# A helical minibinder for a Mor transcription activator domain protein

How can a small protein cover an oily patch while also accommodating the charged and polar groups around it? That was the problem posed by this site on a Mor transcription activator domain-containing protein from Gammaproteobacteria. Its helices presented leucines, isoleucines and aromatic rings alongside glutamate, lysine and asparagine. Burying hydrocarbon is generally favorable, whereas burying a polar group is costly unless it finds a partner.

Target sequence: MTSIQAQRKNELFSELAESIQYELEKIGIDEGKALEKAEEITFNIYENWRGLSIVFPMNPERYMEKLKSKILEEFDGRNTTEIVRKYKISENILYRWNRASLTKKK

Starting binder, 72 residues: SDAAEMEAARNIAKPMVRYALALKGLRVSDAEFERRVDKIMADVDEARKKGKSLDEKLDIIVQHIFAELREN

This is the structural model for those sequences.
Amino acid sequence: MTSIQAQRKNELFSELAESIQYELEKIGIDEGKALEKAEEITFNIYENWRGLSIVFPMNPERYMEKLKSKILEEFDGRNTTEIVRKYKISENILYRWNRASLTKKK
Amino acid sequence: SDAAEMEAARNIAKPMVRYALALKGLRVSDAEFERRVDKIMADVDEARKKGKSLDEKLDIIVQHIFAELREN
């Protein structure tokens, strides 16, 4: 199974991967290599988290969904800088969450 | 450059720390968040001084996140 398939089950890891890719490209890493490294990092975290989640009493994805919902409730399309500073997330993550929420509508 | 790499590493570490805390259902003060990021970046900077590759420096961040996920 590829890291892309694993990330389809968890949009959050896909959005983290894109954030990492952005930072790597910004310092000159080739787009293909930056994507590959970003997916490797996020997949390693996902696999470690899956092992940890057997012990953890609550689904970590539900925690992230709640945080995402709170952030998107506050985001109005014009306060990107304020949201990024307040919640300490990347613009890439914020935009991807916002795009996903607009197409899902629930 | 080293400076650009360190800036990128910090910008990667921040959302990763935020993600780890969210997974555990934890909230921390802004000061504690910055302390955790700074702790990671101190180790990344030590690796930079030793001439470690970008991959090795990024792995340091990943290992800190693993430790955070295992912590109560």

All structures here were computed rather than measured, so every effect on binding should be read as a prediction. Each design was made by editing the best design so far, and its edits were carried forward only if it came out ahead.

## Helix 1 beside the target's Glu23

The first design carried Asn11→His. The binder's Asn11 had rested against the target's Glu23 and formed a hydrogen bond with it. This design came out behind the starting binder in the prediction. No reliable bound arrangement emerged, so it is only an inference that the rigid histidine ring could not reproduce the amide's hydrogen-bond geometry.

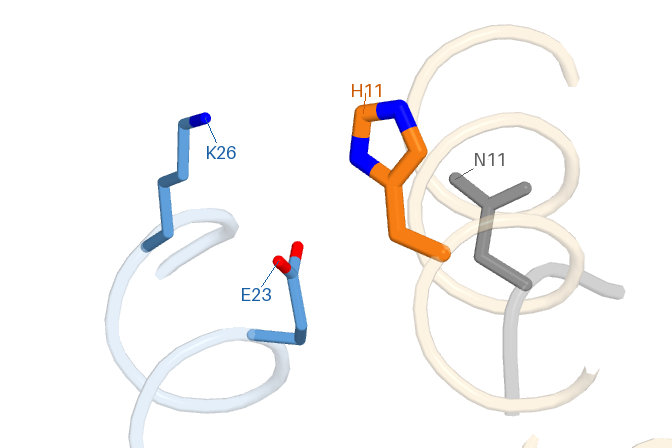
Asn11→His near the target's Glu23 and Lys26, with the old side chain in gray, the new one in orange and target residues in blue. The close-ups each come from a single predicted structure, whose polar contacts are dashed; only those that persist from model to model count as bonds in the text.

The next design combined Glu5→Gln with Ile12→Val. In the binder, Glu5 had only grazed the target's Ile27, while Ile12 had nestled among the target's Ile20, Glu23 and Leu24. The prediction put the pair far behind, and the binder's placement became uncertain. Valine is one carbon smaller and may have left a gap, although the two edits were not tested separately.

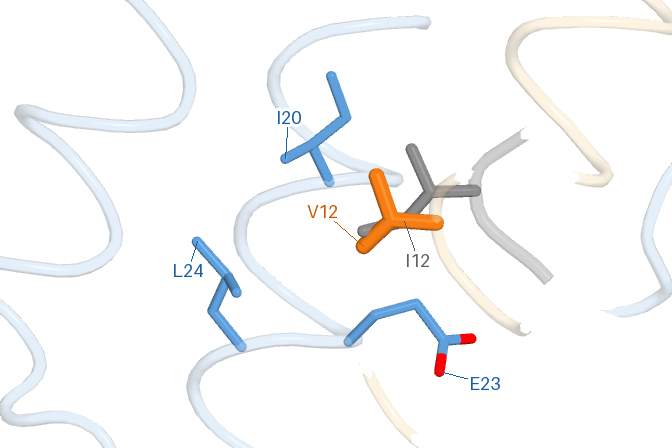
Ile12→Val among the target's Ile20, Glu23 and Leu24.

## Helix 3 and the polar rim

Asp55→Asn and Phe66→Trp were made together. The aspartate had formed a salt bridge with the target's Lys37, and the phenylalanine had lain against the target's Asn44 and Asn48. The design came out behind in the prediction. The new asparagine only brushed Lys37, and the tryptophan kept just the Asn48 contact. Elsewhere, the binder's Asp59 took over the salt bridge and its Leu69 reached the target's Trp49. The bulky indole may have suited this rim poorly, but these mixed changes did not identify a cause.

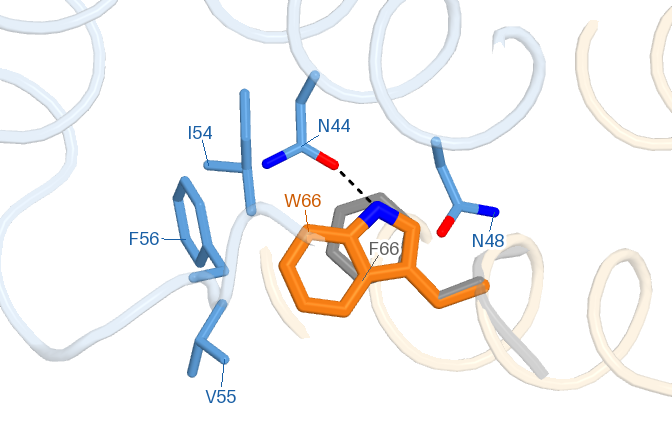
Phe66→Trp near the target's Asn44 and Asn48, with the old binder laid onto the new pose.

Phe66→Tyr, made alone, added a hydroxyl to the ring that had touched those two target asparagines. The predicted result was about level with the start. Tyrosine retained the Asn48 contact, and the binder shifted, so that its Tyr19 met the target's Ile45 while its Leu58 drew away from the target's Lys37. Gains and losses may have canceled.

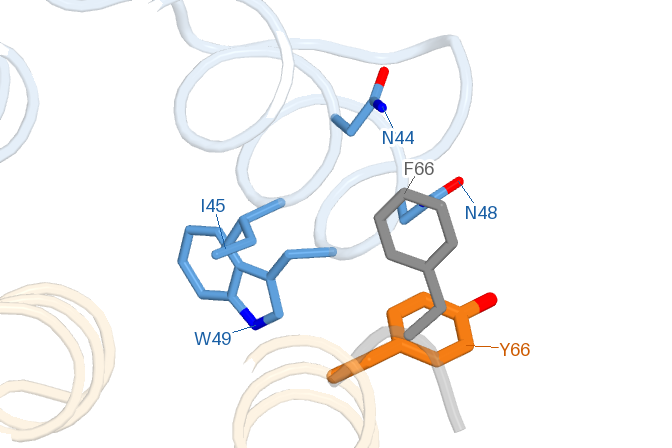
Phe66→Tyr beside the target's Asn44, Ile45, Asn48 and Trp49.

## The hydrophobic face and its borders

Another design paired Asn11→Glu with Leu58→Trp. The asparagine had hydrogen-bonded to the target's Glu23, and the leucine had leaned on the target's Lys37 and Ile41. This combination fell far behind in the prediction and gave no dependable model of the complex. Repulsion between glutamates and crowding by tryptophan were both plausible causes.

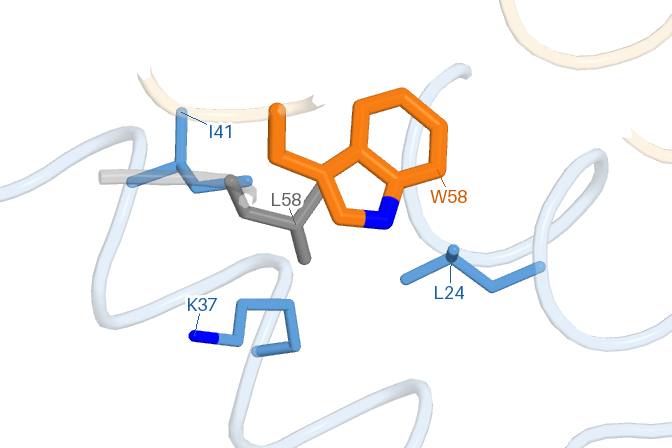
Leu58→Trp near the target's Leu24, Lys37 and Ile41.

Tyr19→Gly removed a binder side chain that had made only light contact with the target's Leu12. In the prediction, it came out behind. Glycine held no lasting contact, and the binder moved, bringing its Leu23 against that same target leucine. Glycine's flexibility may have weakened helix 1, or the ring's bulk may have helped to position it.

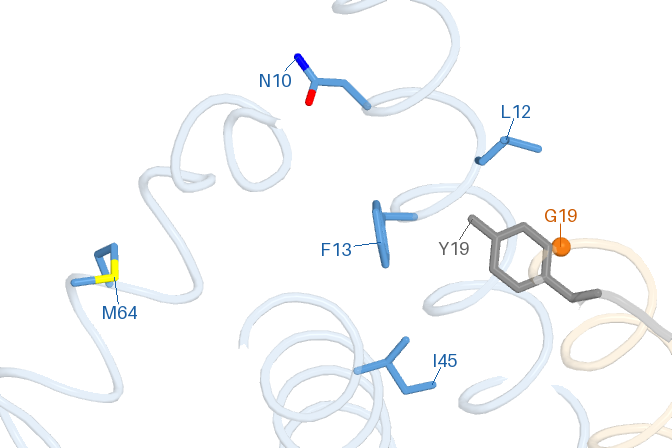
Tyr19→Gly with the target's Leu12, Phe13 and Ile45.

Ile12→Trp enlarged the binder residue seated among the target's Ile20, Glu23 and Leu24. The design landed far behind in the prediction, and the binder could not be placed with confidence. Taken with the earlier valine design, this suggested a closely fitted space suited to isoleucine, though only tryptophan was tested alone.

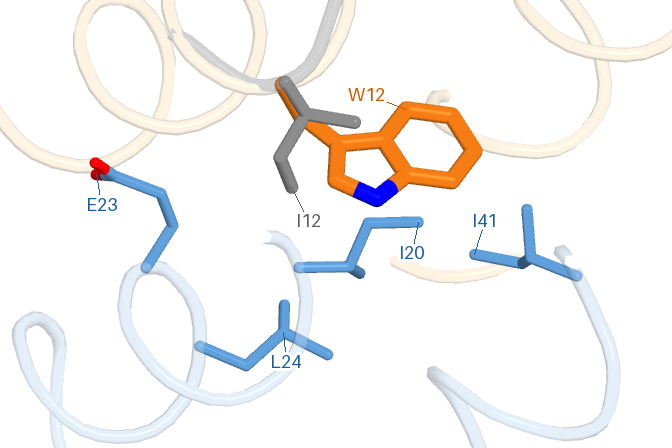
Ile12→Trp among the target's Ile20, Glu23, Leu24 and Ile41, with the variant laid onto the earlier design's pose.

Pro15→Ala replaced a proline within helix 1 that had rested on the target's Leu16. It came out ahead in the prediction and became the best design so far. Alanine itself only skimmed the target's Leu16 and Ser19, but contacts appeared along the helix: the binder's Ala8, Tyr19 and Ala22 met the target's Glu23, Ile45 and Leu12, respectively. Proline lacks the backbone NH needed for a helical hydrogen bond, so alanine probably let a more regular helix settle against the target. All later designs kept Ala15.

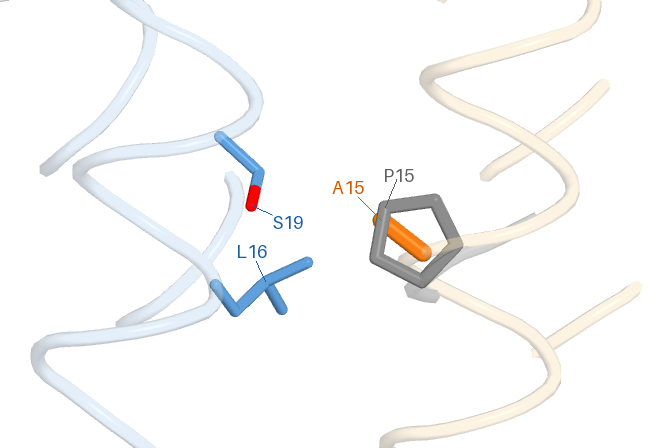
Pro15→Ala beside the target's Leu16 and Ser19, with the old binder laid onto the new pose.

On that background came Ala8→Asn and Ile65→Phe. The alanine had sat against the target's Glu23 and Ile27, and the isoleucine against the target's Ile45. The prediction placed this design far behind, with no trustworthy binding geometry. Both edits added bulk at existing contacts, so either could have pushed the surfaces apart.

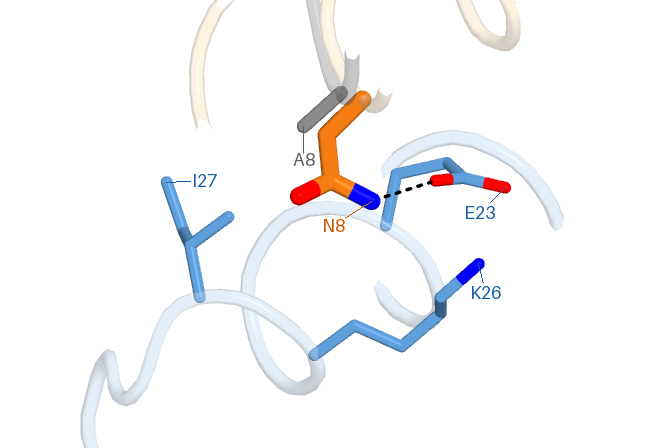
Ala8→Asn near the target's Glu23, Lys26 and Ile27.

## Along helix 3

Leu58→Ser was combined with Phe66→Leu. In the best design so far, the binder's Leu58 lightly touched the target's Leu24, Lys37 and Ile41, while its Phe66 covered the target's Asn44, Ile45 and Asn48. These edits came out far behind in the prediction, and their contacts could not be reliably assigned. Serine may have removed hydrocarbon needed by the interface or by the binder's own fold, but the loss of the ring could also have mattered.

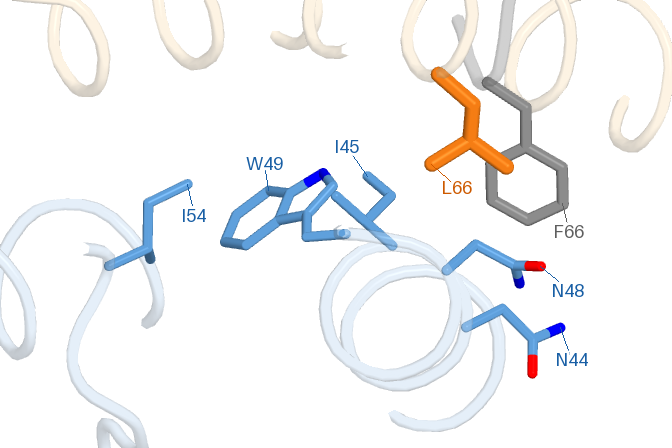
Phe66→Leu with the target's Asn44, Ile45, Asn48 and Trp49.

Ile65→Leu moved a branch in the side chain that contacted the target's Ile45. The design finished roughly even in the prediction and was not kept. Leucine preserved that contact, while the binder's Tyr19 switched from the target's Ile45 to its Trp49, and the binder's Met16 lost the target's Ile41. Position 65 appeared to accept either aliphatic shape.

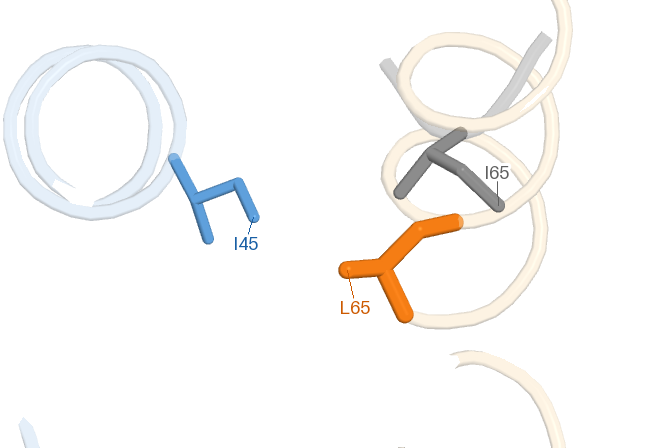
Ile65→Leu beside the target's Ile45.

Asp55→Lys came with Phe66→Asn. The first edit reversed the charge that had paired with the target's Lys37, and the second replaced the ring over the target's Asn44, Ile45 and Asn48. In the prediction, the design was about level with the best so far. The new lysine sat near the like charge of Lys37, while the new asparagine hydrogen-bonded to both target asparagines. Those bonds may have offset a repulsion, or the salt bridge may have been worth little.

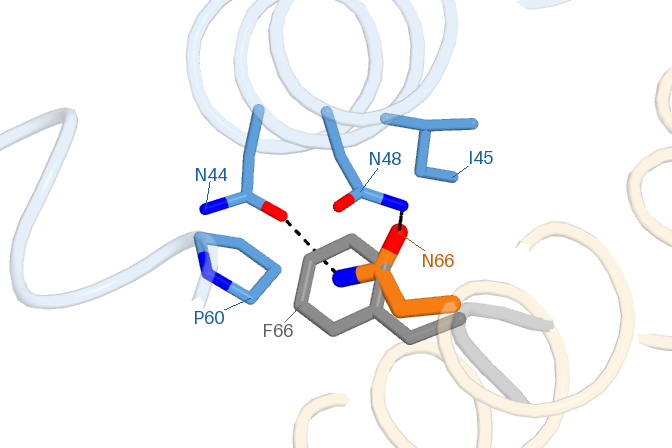
Phe66→Asn near the target's Asn44, Ile45 and Asn48, with the old binder laid onto the new pose.

Leu54→Asp and Asp55→Ser changed neighbors that had, respectively, touched the target's loop residue Ile29 and paired with its Lys37. The result was far behind in the prediction, with the binder's position unresolved. Since the preceding design had tolerated losing Asp55, placing a carboxylate beside the oily isoleucine seemed the likelier problem, though that edit was not isolated.

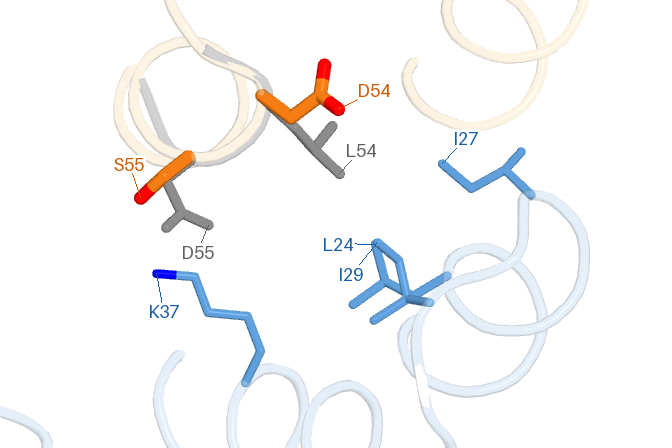
Leu54→Asp and Asp55→Ser near the target's Ile29 and Lys37, with the variant laid onto the earlier design's pose.

## Around the target's Leu12, Leu16 and Ile45

Met16→Gly and Phe66→Lys altered both contacting helices. The methionine had spanned the target's Leu16, Ile41 and Ile45, and the phenylalanine had lain across the target's Asn44, Ile45 and Asn48. The pair came out ahead in the prediction, and both edits were carried forward. Glycine retained only a faint contact with Leu16, and the binder's Leu23 gained the target's Leu12. Lysine kept the ring's partners and added a hydrogen bond to Asn44. Its hydrocarbon stem and polar tip plausibly suited this border, but neither edit could be credited alone.

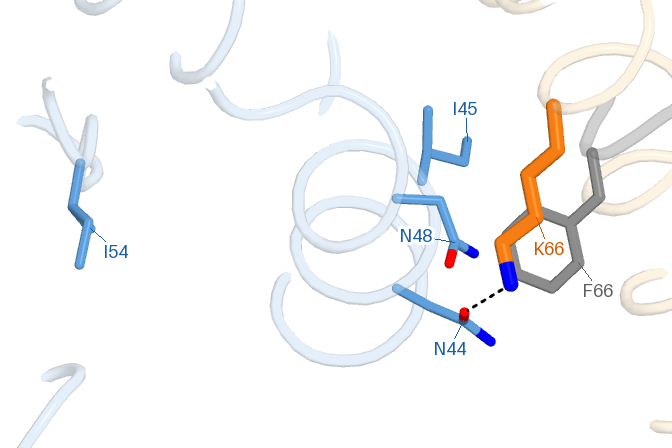
Phe66→Lys with the target's Asn44, Ile45 and Asn48.

Ala22→Tyr put a large ring where a methyl group had met the target's Leu12. The prediction left it behind the best design so far. Tyrosine touched the same leucine, so the contacts did not explain the difference.

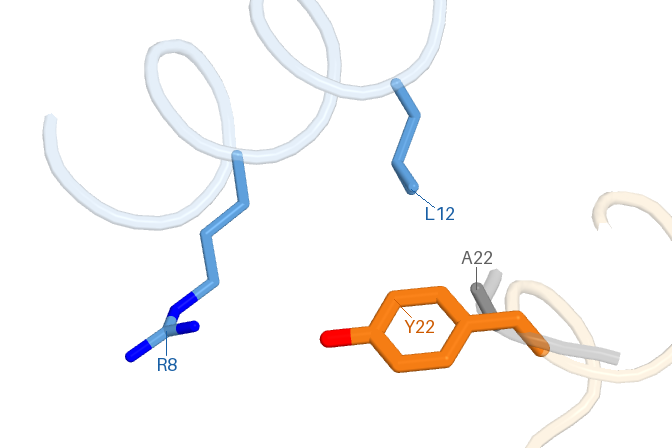
Ala22→Tyr near the target's Arg8 and Leu12.

Gly16→Met was paired with Tyr19→Leu. The glycine had scarcely reached the target's Leu16, while the tyrosine had contacted the target's Leu12, Leu16 and Ile45. This design came out ahead in the prediction, and both edits were kept. Methionine lay against the target's Leu16 and Ile45, and leucine against its Leu12 and Phe13. The binder's Leu23 moved from the target's Leu12 to Phe13, and the binder's Lys66 lost the target's Ile45. The two nonpolar side chains may have shared this oily surface more effectively, and replacing glycine may have steadied the helix, but their separate contributions remained unknown.

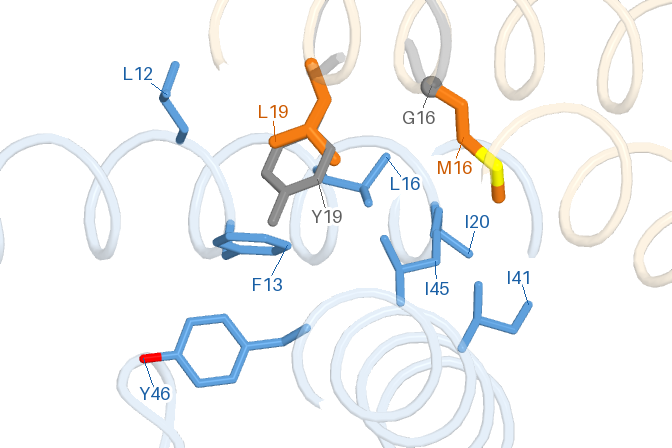
Gly16→Met and Tyr19→Leu among the target's Leu12, Phe13, Leu16 and Ile45.

## The whole interface

That last design was the best overall, far ahead of the start in the prediction and with a confidently modeled interface. Its net edits were Pro15→Ala, Tyr19→Leu and Phe66→Lys, since position 16 had returned to methionine.

Final sequence: SDAAEMEAARNIAKAMVRLALALKGLRVSDAEFERRVDKIMADVDEARKKGKSLDEKLDIIVQHIKAELREN

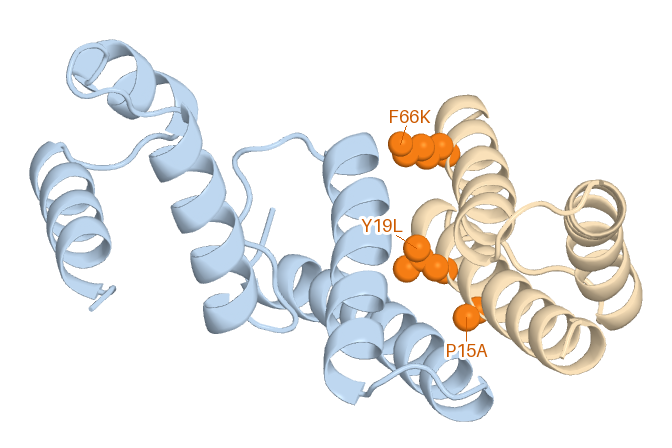
The final complex, with the target in pale blue, the binder in pale orange and side chains that differ from the start as orange spheres.

The predictions favored two binder helices presenting a continuous, mostly aliphatic face. On helix 1, that meant Ile12 against the target's Ile20, helix-friendly alanine at 15 and small side chains at 8 and 22. The binder's Met16, Leu19 and Leu23 covered the patch around the target's Leu12, Phe13 and Leu16. On helix 3, Leu58 and Val62 covered the target's Ile41, isoleucine or leucine at 65 met its Ile45, and the binder's Leu69 met its Trp49.

At the rim, the favored design offered polar partners: Asn11 for the target's Glu23, Lys66 for its Asn44 and, less clearly needed, Asp55 for its Lys37. Single edits argued against large aromatic rings at binder positions 12 and 22, histidine at 11, proline at 15 and glycine at 19. Paired edits suggested, more tentatively, avoiding a smaller residue at 12, extra bulk at 8, 58 or 65, and polar replacements for the binder's Leu54 and Leu58.